The target is the electron transport protein HydN from Desulfovibrio.

Target sequence: MKKRIAANPGRCIGCRTCEIACALAHSELRIEDMTASDFKARVAILKYEDISTPVACRQCEDAPCAAACPCGAIVVNSESVTVLREKCIGCKACIMACPYGVMRVTSHRVRRTVCGKPLGYSQKALAQKCDLCASVPEGPSCVRACPTNVLFVVEDETVQPAGTVAFQ

Starting binder sequence: QSPEEYYQSRLSPEAFRYARRIHRRIKRARRRGSVTREDRLEVAELMEDFLEGPTALDLVNYMYLISIRSPEEMEKIRRNQ

All structures and outcomes here are computed predictions, and none has been confirmed by experiment.

## Trial 1

Q: Binder Arg40, in helix 3, hydrogen-bonds to the backbone of target Cys12 and Asp50. What does Arg40→Val do?

A: It is predicted to destabilize the complex strongly, so the starting design remains the parent, the design on which the next trial builds. The variant has no reliable placement on the target. Valine's side chain cannot donate hydrogen bonds, which probably explains the loss.

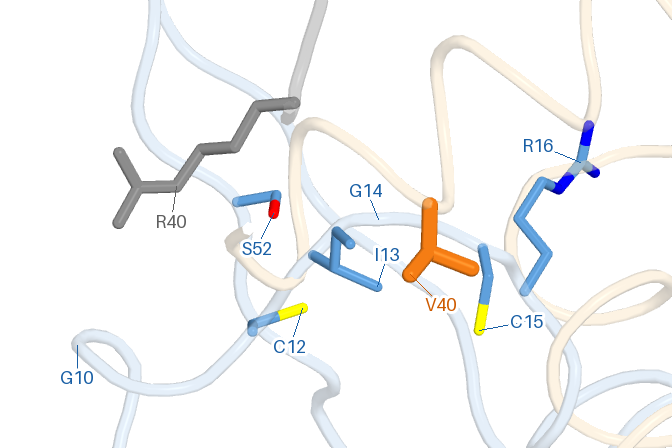
Arg40→Val overlaid on the parent's pose, with the old side chain gray, the new one orange and target residues, including Cys12 and Ile13, blue. The close-ups each come from a single predicted structure, whose polar contacts are dashed; some don't hold up in repeat predictions, and the text doesn't count them.

## Trial 2

Q: Binder Arg37, in helix 3, lies against target Asp50 and forms a salt bridge with it. How does Arg37→Asn fare?

A: The prediction is a large destabilization, and the parent stays. The new contacts are uncertain, but asparagine is short and neutral, so losing the charge pair is the likely cause.

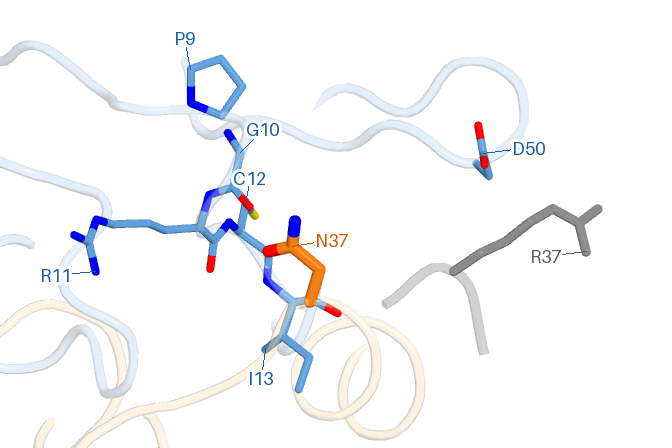
Arg37→Asn overlaid on the parent's pose, near target Arg11 and Asp50.

## Trial 3

Q: Binder Val43, in helix 3, rests against target Ile13 and Cys15. What follows from Val43→Leu?

A: It is predicted to destabilize the complex and is dropped. No dependable arrangement emerges. Leucine is also hydrophobic, so the trouble may be its extra length or different branching.

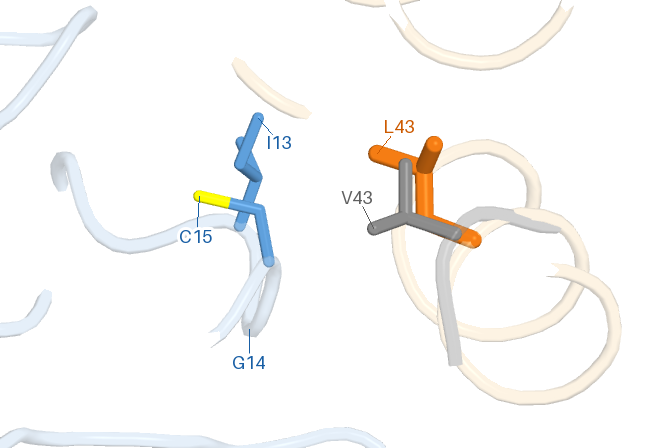
Val43→Leu beside target Ile13, Gly14 and Cys15.

## Trial 4

Q: Binder Ile26, in helix 2, contacts target Ile13, Cys15 and Pro147. In binder helix 3, Asp39 meets target Ile13 and Ala44 grazes target Lys47. What happens with Ile26→Val, Asp39→Phe and Ala44→Leu?

A: Together they are predicted to destabilize the complex greatly, and none is kept. The binder's position becomes uncertain. Valine may leave a gap while the two larger residues crowd their neighbours, but these effects cannot be separated.

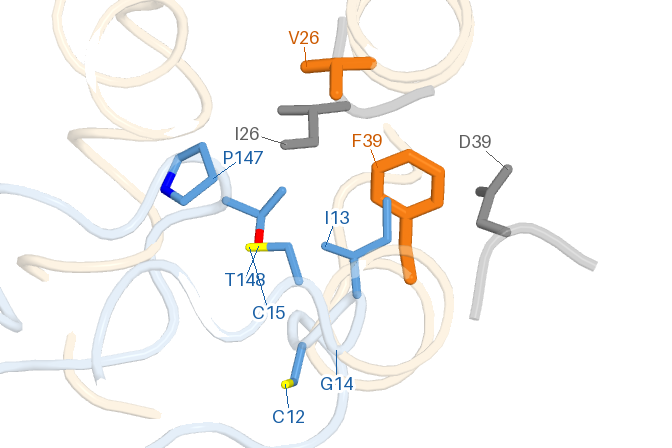
Ile26→Val and Asp39→Phe overlaid on the parent's pose, near target Ile13, Cys15 and Pro147.

## Trial 5

Q: What if Ile26→Val and Ala44→Leu come instead with Arg40→Gln, replacing the binder arginine that bonds to the backbone of target Cys12 and Asp50?

A: Strong destabilization is again predicted, leaving the parent in place. Contacts cannot be assigned reliably. Glutamine can donate hydrogen bonds but lacks arginine's reach and charge, which may matter, although the other two substitutions could also be responsible.

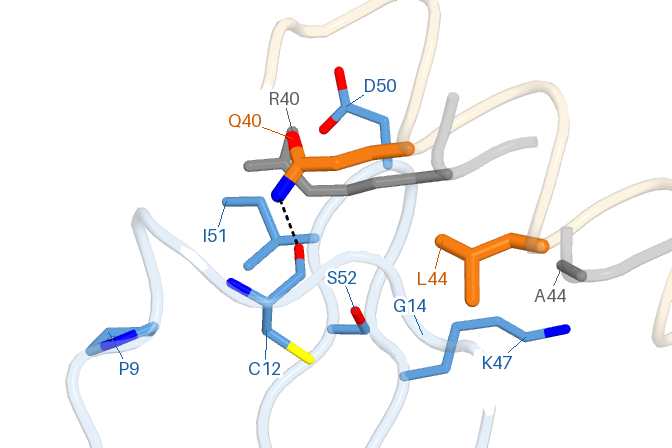
Arg40→Gln and Ala44→Leu with target Cys12, Lys47 and Asp50.

## Trial 6

Q: How does Val43→Tyr fare, where the binder's valine meets target Ile13 and Cys15?

A: It is predicted to destabilize the complex severely and is discarded. The variant finds no clear seat on the target. Since leucine hurts and the bulkier tyrosine hurts more, space here is probably limited.

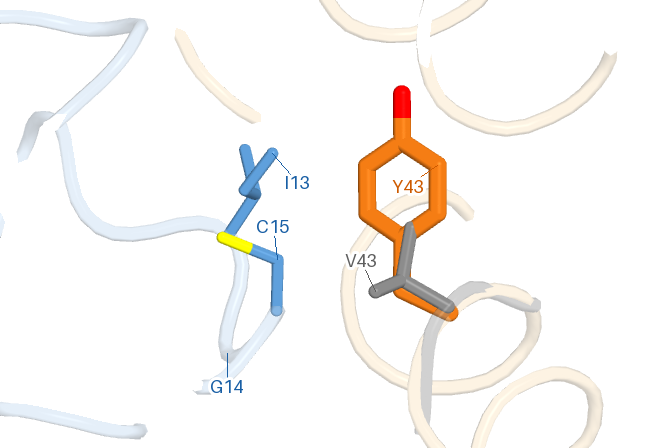
Val43→Tyr beside target Ile13, Gly14 and Cys15.

## Trial 7

Q: Arg40→Tyr puts an aromatic ring where the binder bonds to the backbone of target Cys12 and Asp50. What is the result?

A: The modelled complex is greatly destabilized, so arginine stays. No trustworthy geometry results. A rigid ring with one hydroxyl probably cannot replace a flexible side chain whose guanidinium group can reach several backbone carbonyls.

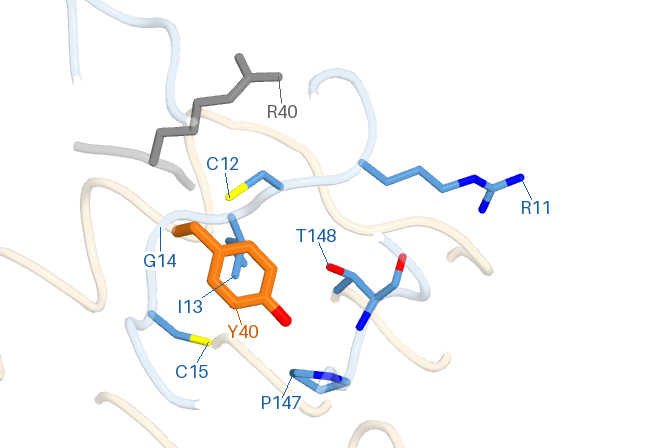
Arg40→Tyr overlaid on the parent's pose, near target Cys12, Ile13 and Pro147.

## Trial 8

Q: Binder Val43 touches target Ile13 and Cys15, binder Leu51 in helix 3 lies against target Arg16, and binder Arg69 in a loop meets target Pro147. What do Val43→Asn, Leu51→Asp and Arg69→Leu do?

A: The set is predicted to destabilize the complex and is not carried forward. With the placement unresolved, there is no evidence that the new aspartate pairs with target Arg16. Making two hydrophobic contacts polar may be costly, though no single substitution can be blamed.

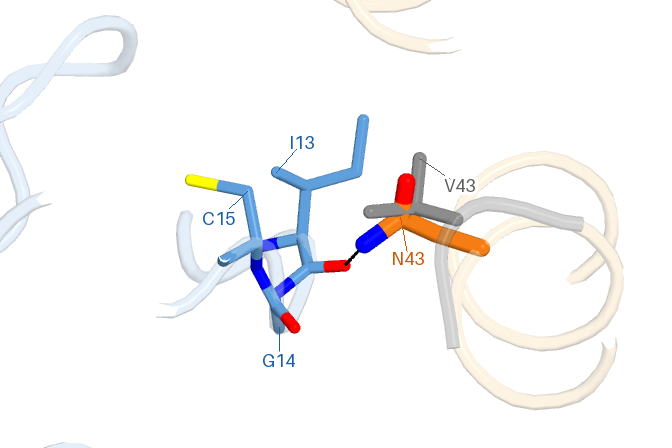
Val43→Asn beside target Ile13, Gly14 and Cys15.

## Trial 9

Q: Binder Tyr64, in helix 4, contacts target Ala21 and Leu24, while binder Arg40 bonds to the target backbone and binder Arg69 meets target Pro147. What comes of Arg40→Val, Tyr64→Phe and Arg69→Lys?

A: A large destabilization is predicted, and the parent is unchanged. The new interface is undefined. Arg40→Val does comparable harm alone, so it could account for the result and mask whatever the other two do.

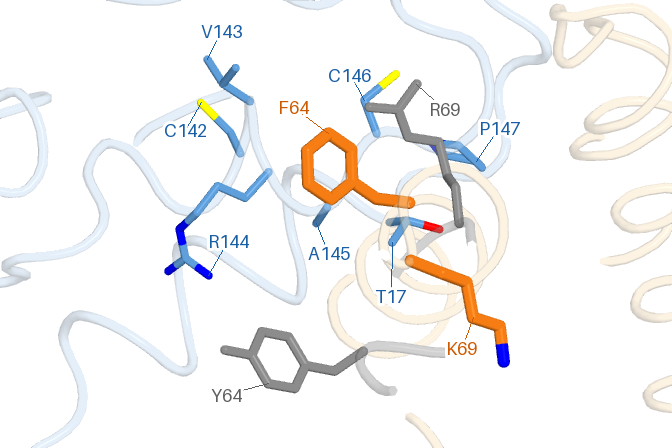
Tyr64→Phe and Arg69→Lys overlaid on the parent's pose, near target Thr17, Arg144 and Pro147.

## Trial 10

Q: Binder Ile26 touches target Ile13, Cys15 and Pro147. In binder helix 4, Leu57 contacts target Met34 and Phe39, and Met63 brushes target Cys15 and Thr17. How do Ile26→Leu, Leu57→Val and Met63→Phe fare?

A: They are predicted to destabilize the complex and are set aside. The variant cannot be placed with confidence. All three positions stay hydrophobic, which suggests that shape matters at one or more of them.

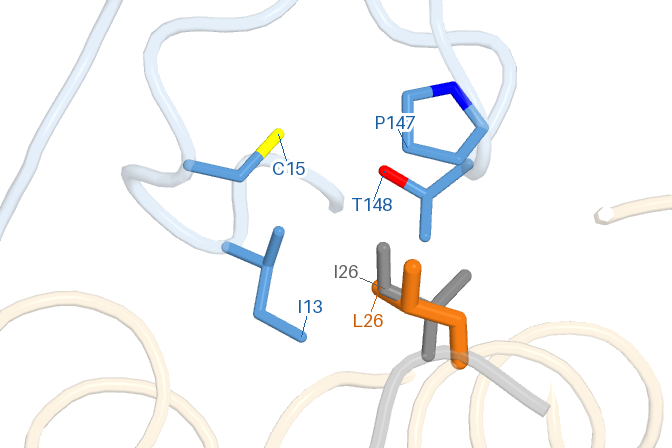
Ile26→Leu with target Ile13, Cys15, Pro147 and Thr148.

## Trial 11

Q: Binder Asp39 touches target Ile13. In the binder's loop, Ser67 has no consistent partner and Arg69 meets target Pro147. What is the effect of Asp39→Leu, Ser67→Tyr and Arg69→Thr?

A: The complex is predicted to be strongly destabilized, and the parent stands. There are no reliable new contacts to explain the result or single out a substitution.

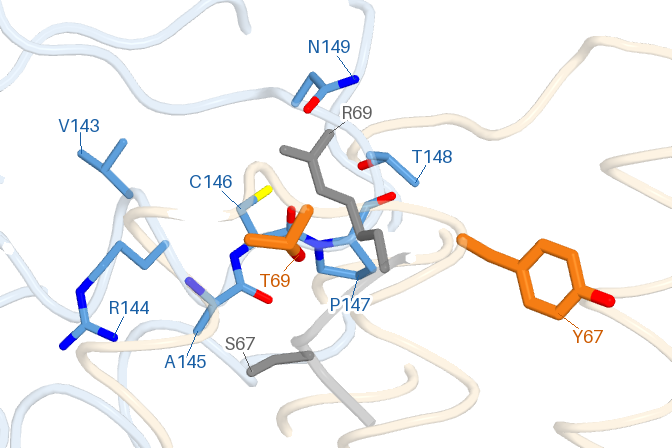
Arg69→Thr and Ser67→Tyr overlaid on the parent's pose, near target Arg144, Ala145 and Pro147.

## Trial 12

Q: What does Arg69→Lys do alone, at the binder loop position that rests on target Pro147?

A: It is predicted to stabilize the complex strongly, and this variant becomes the parent. Lys69 itself only brushes target Arg144, but the whole binder shifts. Binder Arg30 gains a hydrogen bond to the backbone of target Pro147, and binder Ala56 settles against target Met34 and Thr35. Binder Leu57, Val60 and Tyr64 lose their respective contacts with target Phe39, Ile20 and Ala21.

Lysine keeps the positive charge on a smaller tip, and the benefit probably comes from the new seating more than from its own contact. In trial 9, Arg40→Val likely hid this effect.

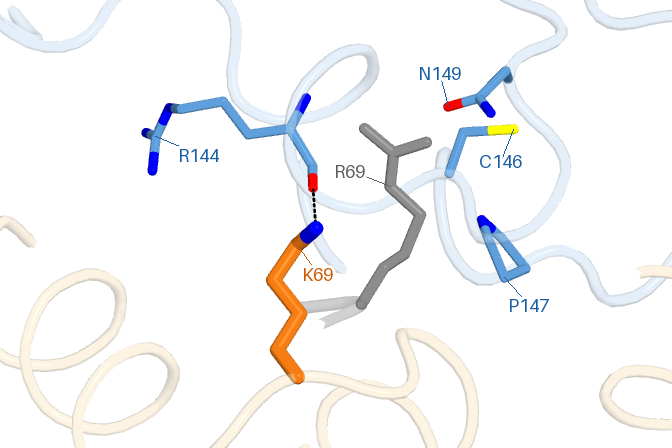
Arg69→Lys with target Arg144, Cys146, Pro147 and Asn149.

## Trial 13

Q: Binder Tyr7 in helix 1 and Gly53 in a loop have no lasting contact with the target, while binder Ala29 in helix 2 grazes target Ile13. What happens with Tyr7→Phe, Ala29→Val and Gly53→Val?

A: The combination is predicted to stabilize the complex, and all three join Lys69 in the new parent. Val29 lightly touches target Ile13 and Thr148, while Phe7 and Val53 still lack steady partners.

Elsewhere, binder Arg40 gains hydrogen bonds to the backbone of target Gly10 and Cys12, and binder Val43 gains contact with target Cys15. Binder Val35 loses contact with target Thr148, and binder Ser67 loses a hydrogen bond to the backbone of target Ala145. The benefit may be indirect, through a better seated helix 3, and cannot be credited to any one substitution.

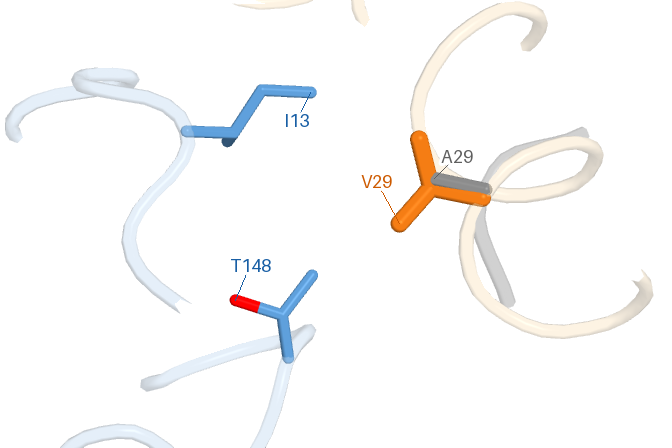
Ala29→Val beside target Ile13 and Thr148.

## Trial 14

Q: In this parent, binder Asp39 touches target Ile13, and binder Leu59 in helix 4 contacts target Ile20, Ala36 and Phe39. Binder Lys69 now rests on target Pro147 and hydrogen-bonds to the backbone of target Arg144 and Cys146. What do Asp39→Pro, Leu59→Pro and Lys69→His do?

A: They are predicted to destabilize the complex greatly and are not kept. No convincing arrangement appears. Proline lacks the backbone hydrogen that helices rely on, so helices 3 and 4 may be distorted, and histidine may fall short of lysine's partners.

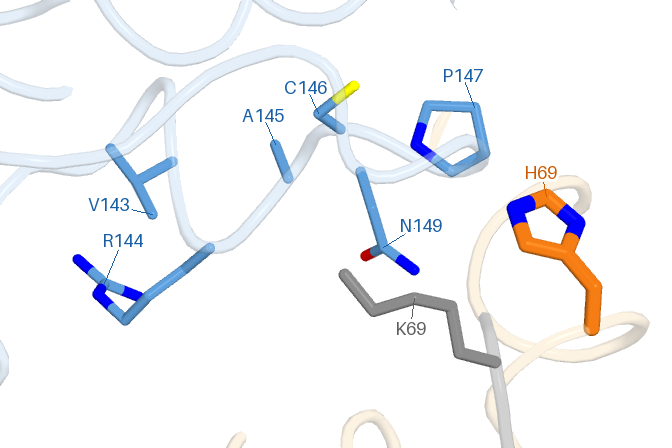
Lys69→His overlaid on the parent's pose, near target Arg144, Cys146 and Pro147.

## Trial 15

Q: Binder Ile26 contacts target Ile13, Cys15 and Pro147, and binder Leu59 contacts target Ile20, Ala36 and Phe39. Binder Tyr62, in helix 4, touches target Ile20 and hydrogen-bonds to the backbone of target Cys15. How do Ile26→Leu, Leu59→Ile and Tyr62→Gln fare?

A: Strong destabilization is predicted, so the parent is retained. The variant's contacts are uncertain. Altered branching and the loss of an aromatic ring could each loosen the fit, but their shares are unknown.

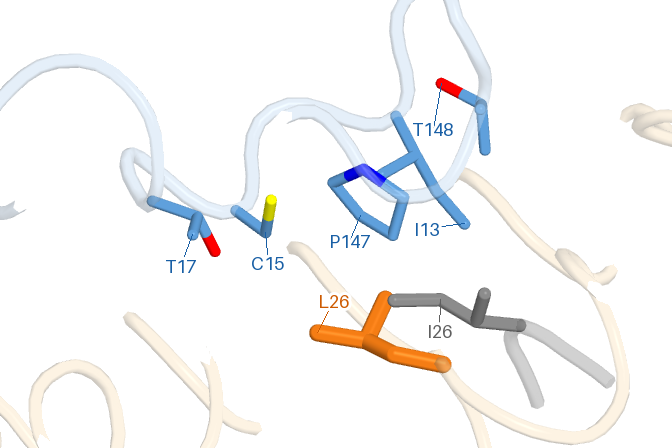
Ile26→Leu with target Ile13, Cys15, Thr17 and Pro147.

## The design and its target

The best design overall comes from trial 13 and carries Tyr7→Phe, Ala29→Val, Gly53→Val and Arg69→Lys. Its complex is predicted to be far more stable than the starting one, with a confidently modelled interface.

Final binder sequence: QSPEEYFQSRLSPEAFRYARRIHRRIKRVRRRGSVTREDRLEVAELMEDFLEVPTALDLVNYMYLISIKSPEEMEKIRRNQ

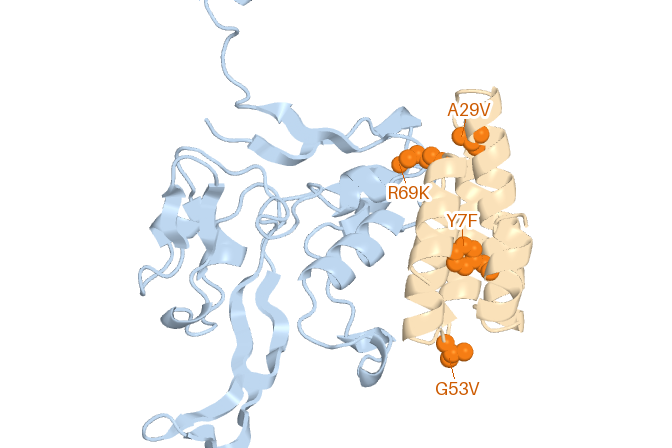
The whole final complex, with the target pale blue, the binder pale orange and the side chains that differ from the start as orange spheres.

The predictions favor positively charged binder side chains that reach polar partners: Arg37 pairing with target Asp50, Arg40 bonding to the backbone of target Gly10 and Cys12, and Arg30 and Lys69 bonding to the backbone from target Arg144 to Pro147. Single substitutions support arginine at 37 and 40, and lysine over arginine at 69.

They also favor closely fitted hydrophobic groups. Binder Ile26, Val35, Val43, Met47, Leu51 and Ile66 cover the target loop from Arg11 to Arg16. Binder Ala56, Leu59, Val60, Tyr62 and Met63 meet the patch around target Ile20, Leu24 and Phe39. Of all these, only Val43 is tested alone, and compact valine fares best.

The predictions argue against shortening or neutralizing binder Arg37 and Arg40, and against enlarging Val43. With less certainty, because the substitutions come in groups, they also discourage replacing binder Ile26, Asp39 or Leu59, or putting proline in the contact helices.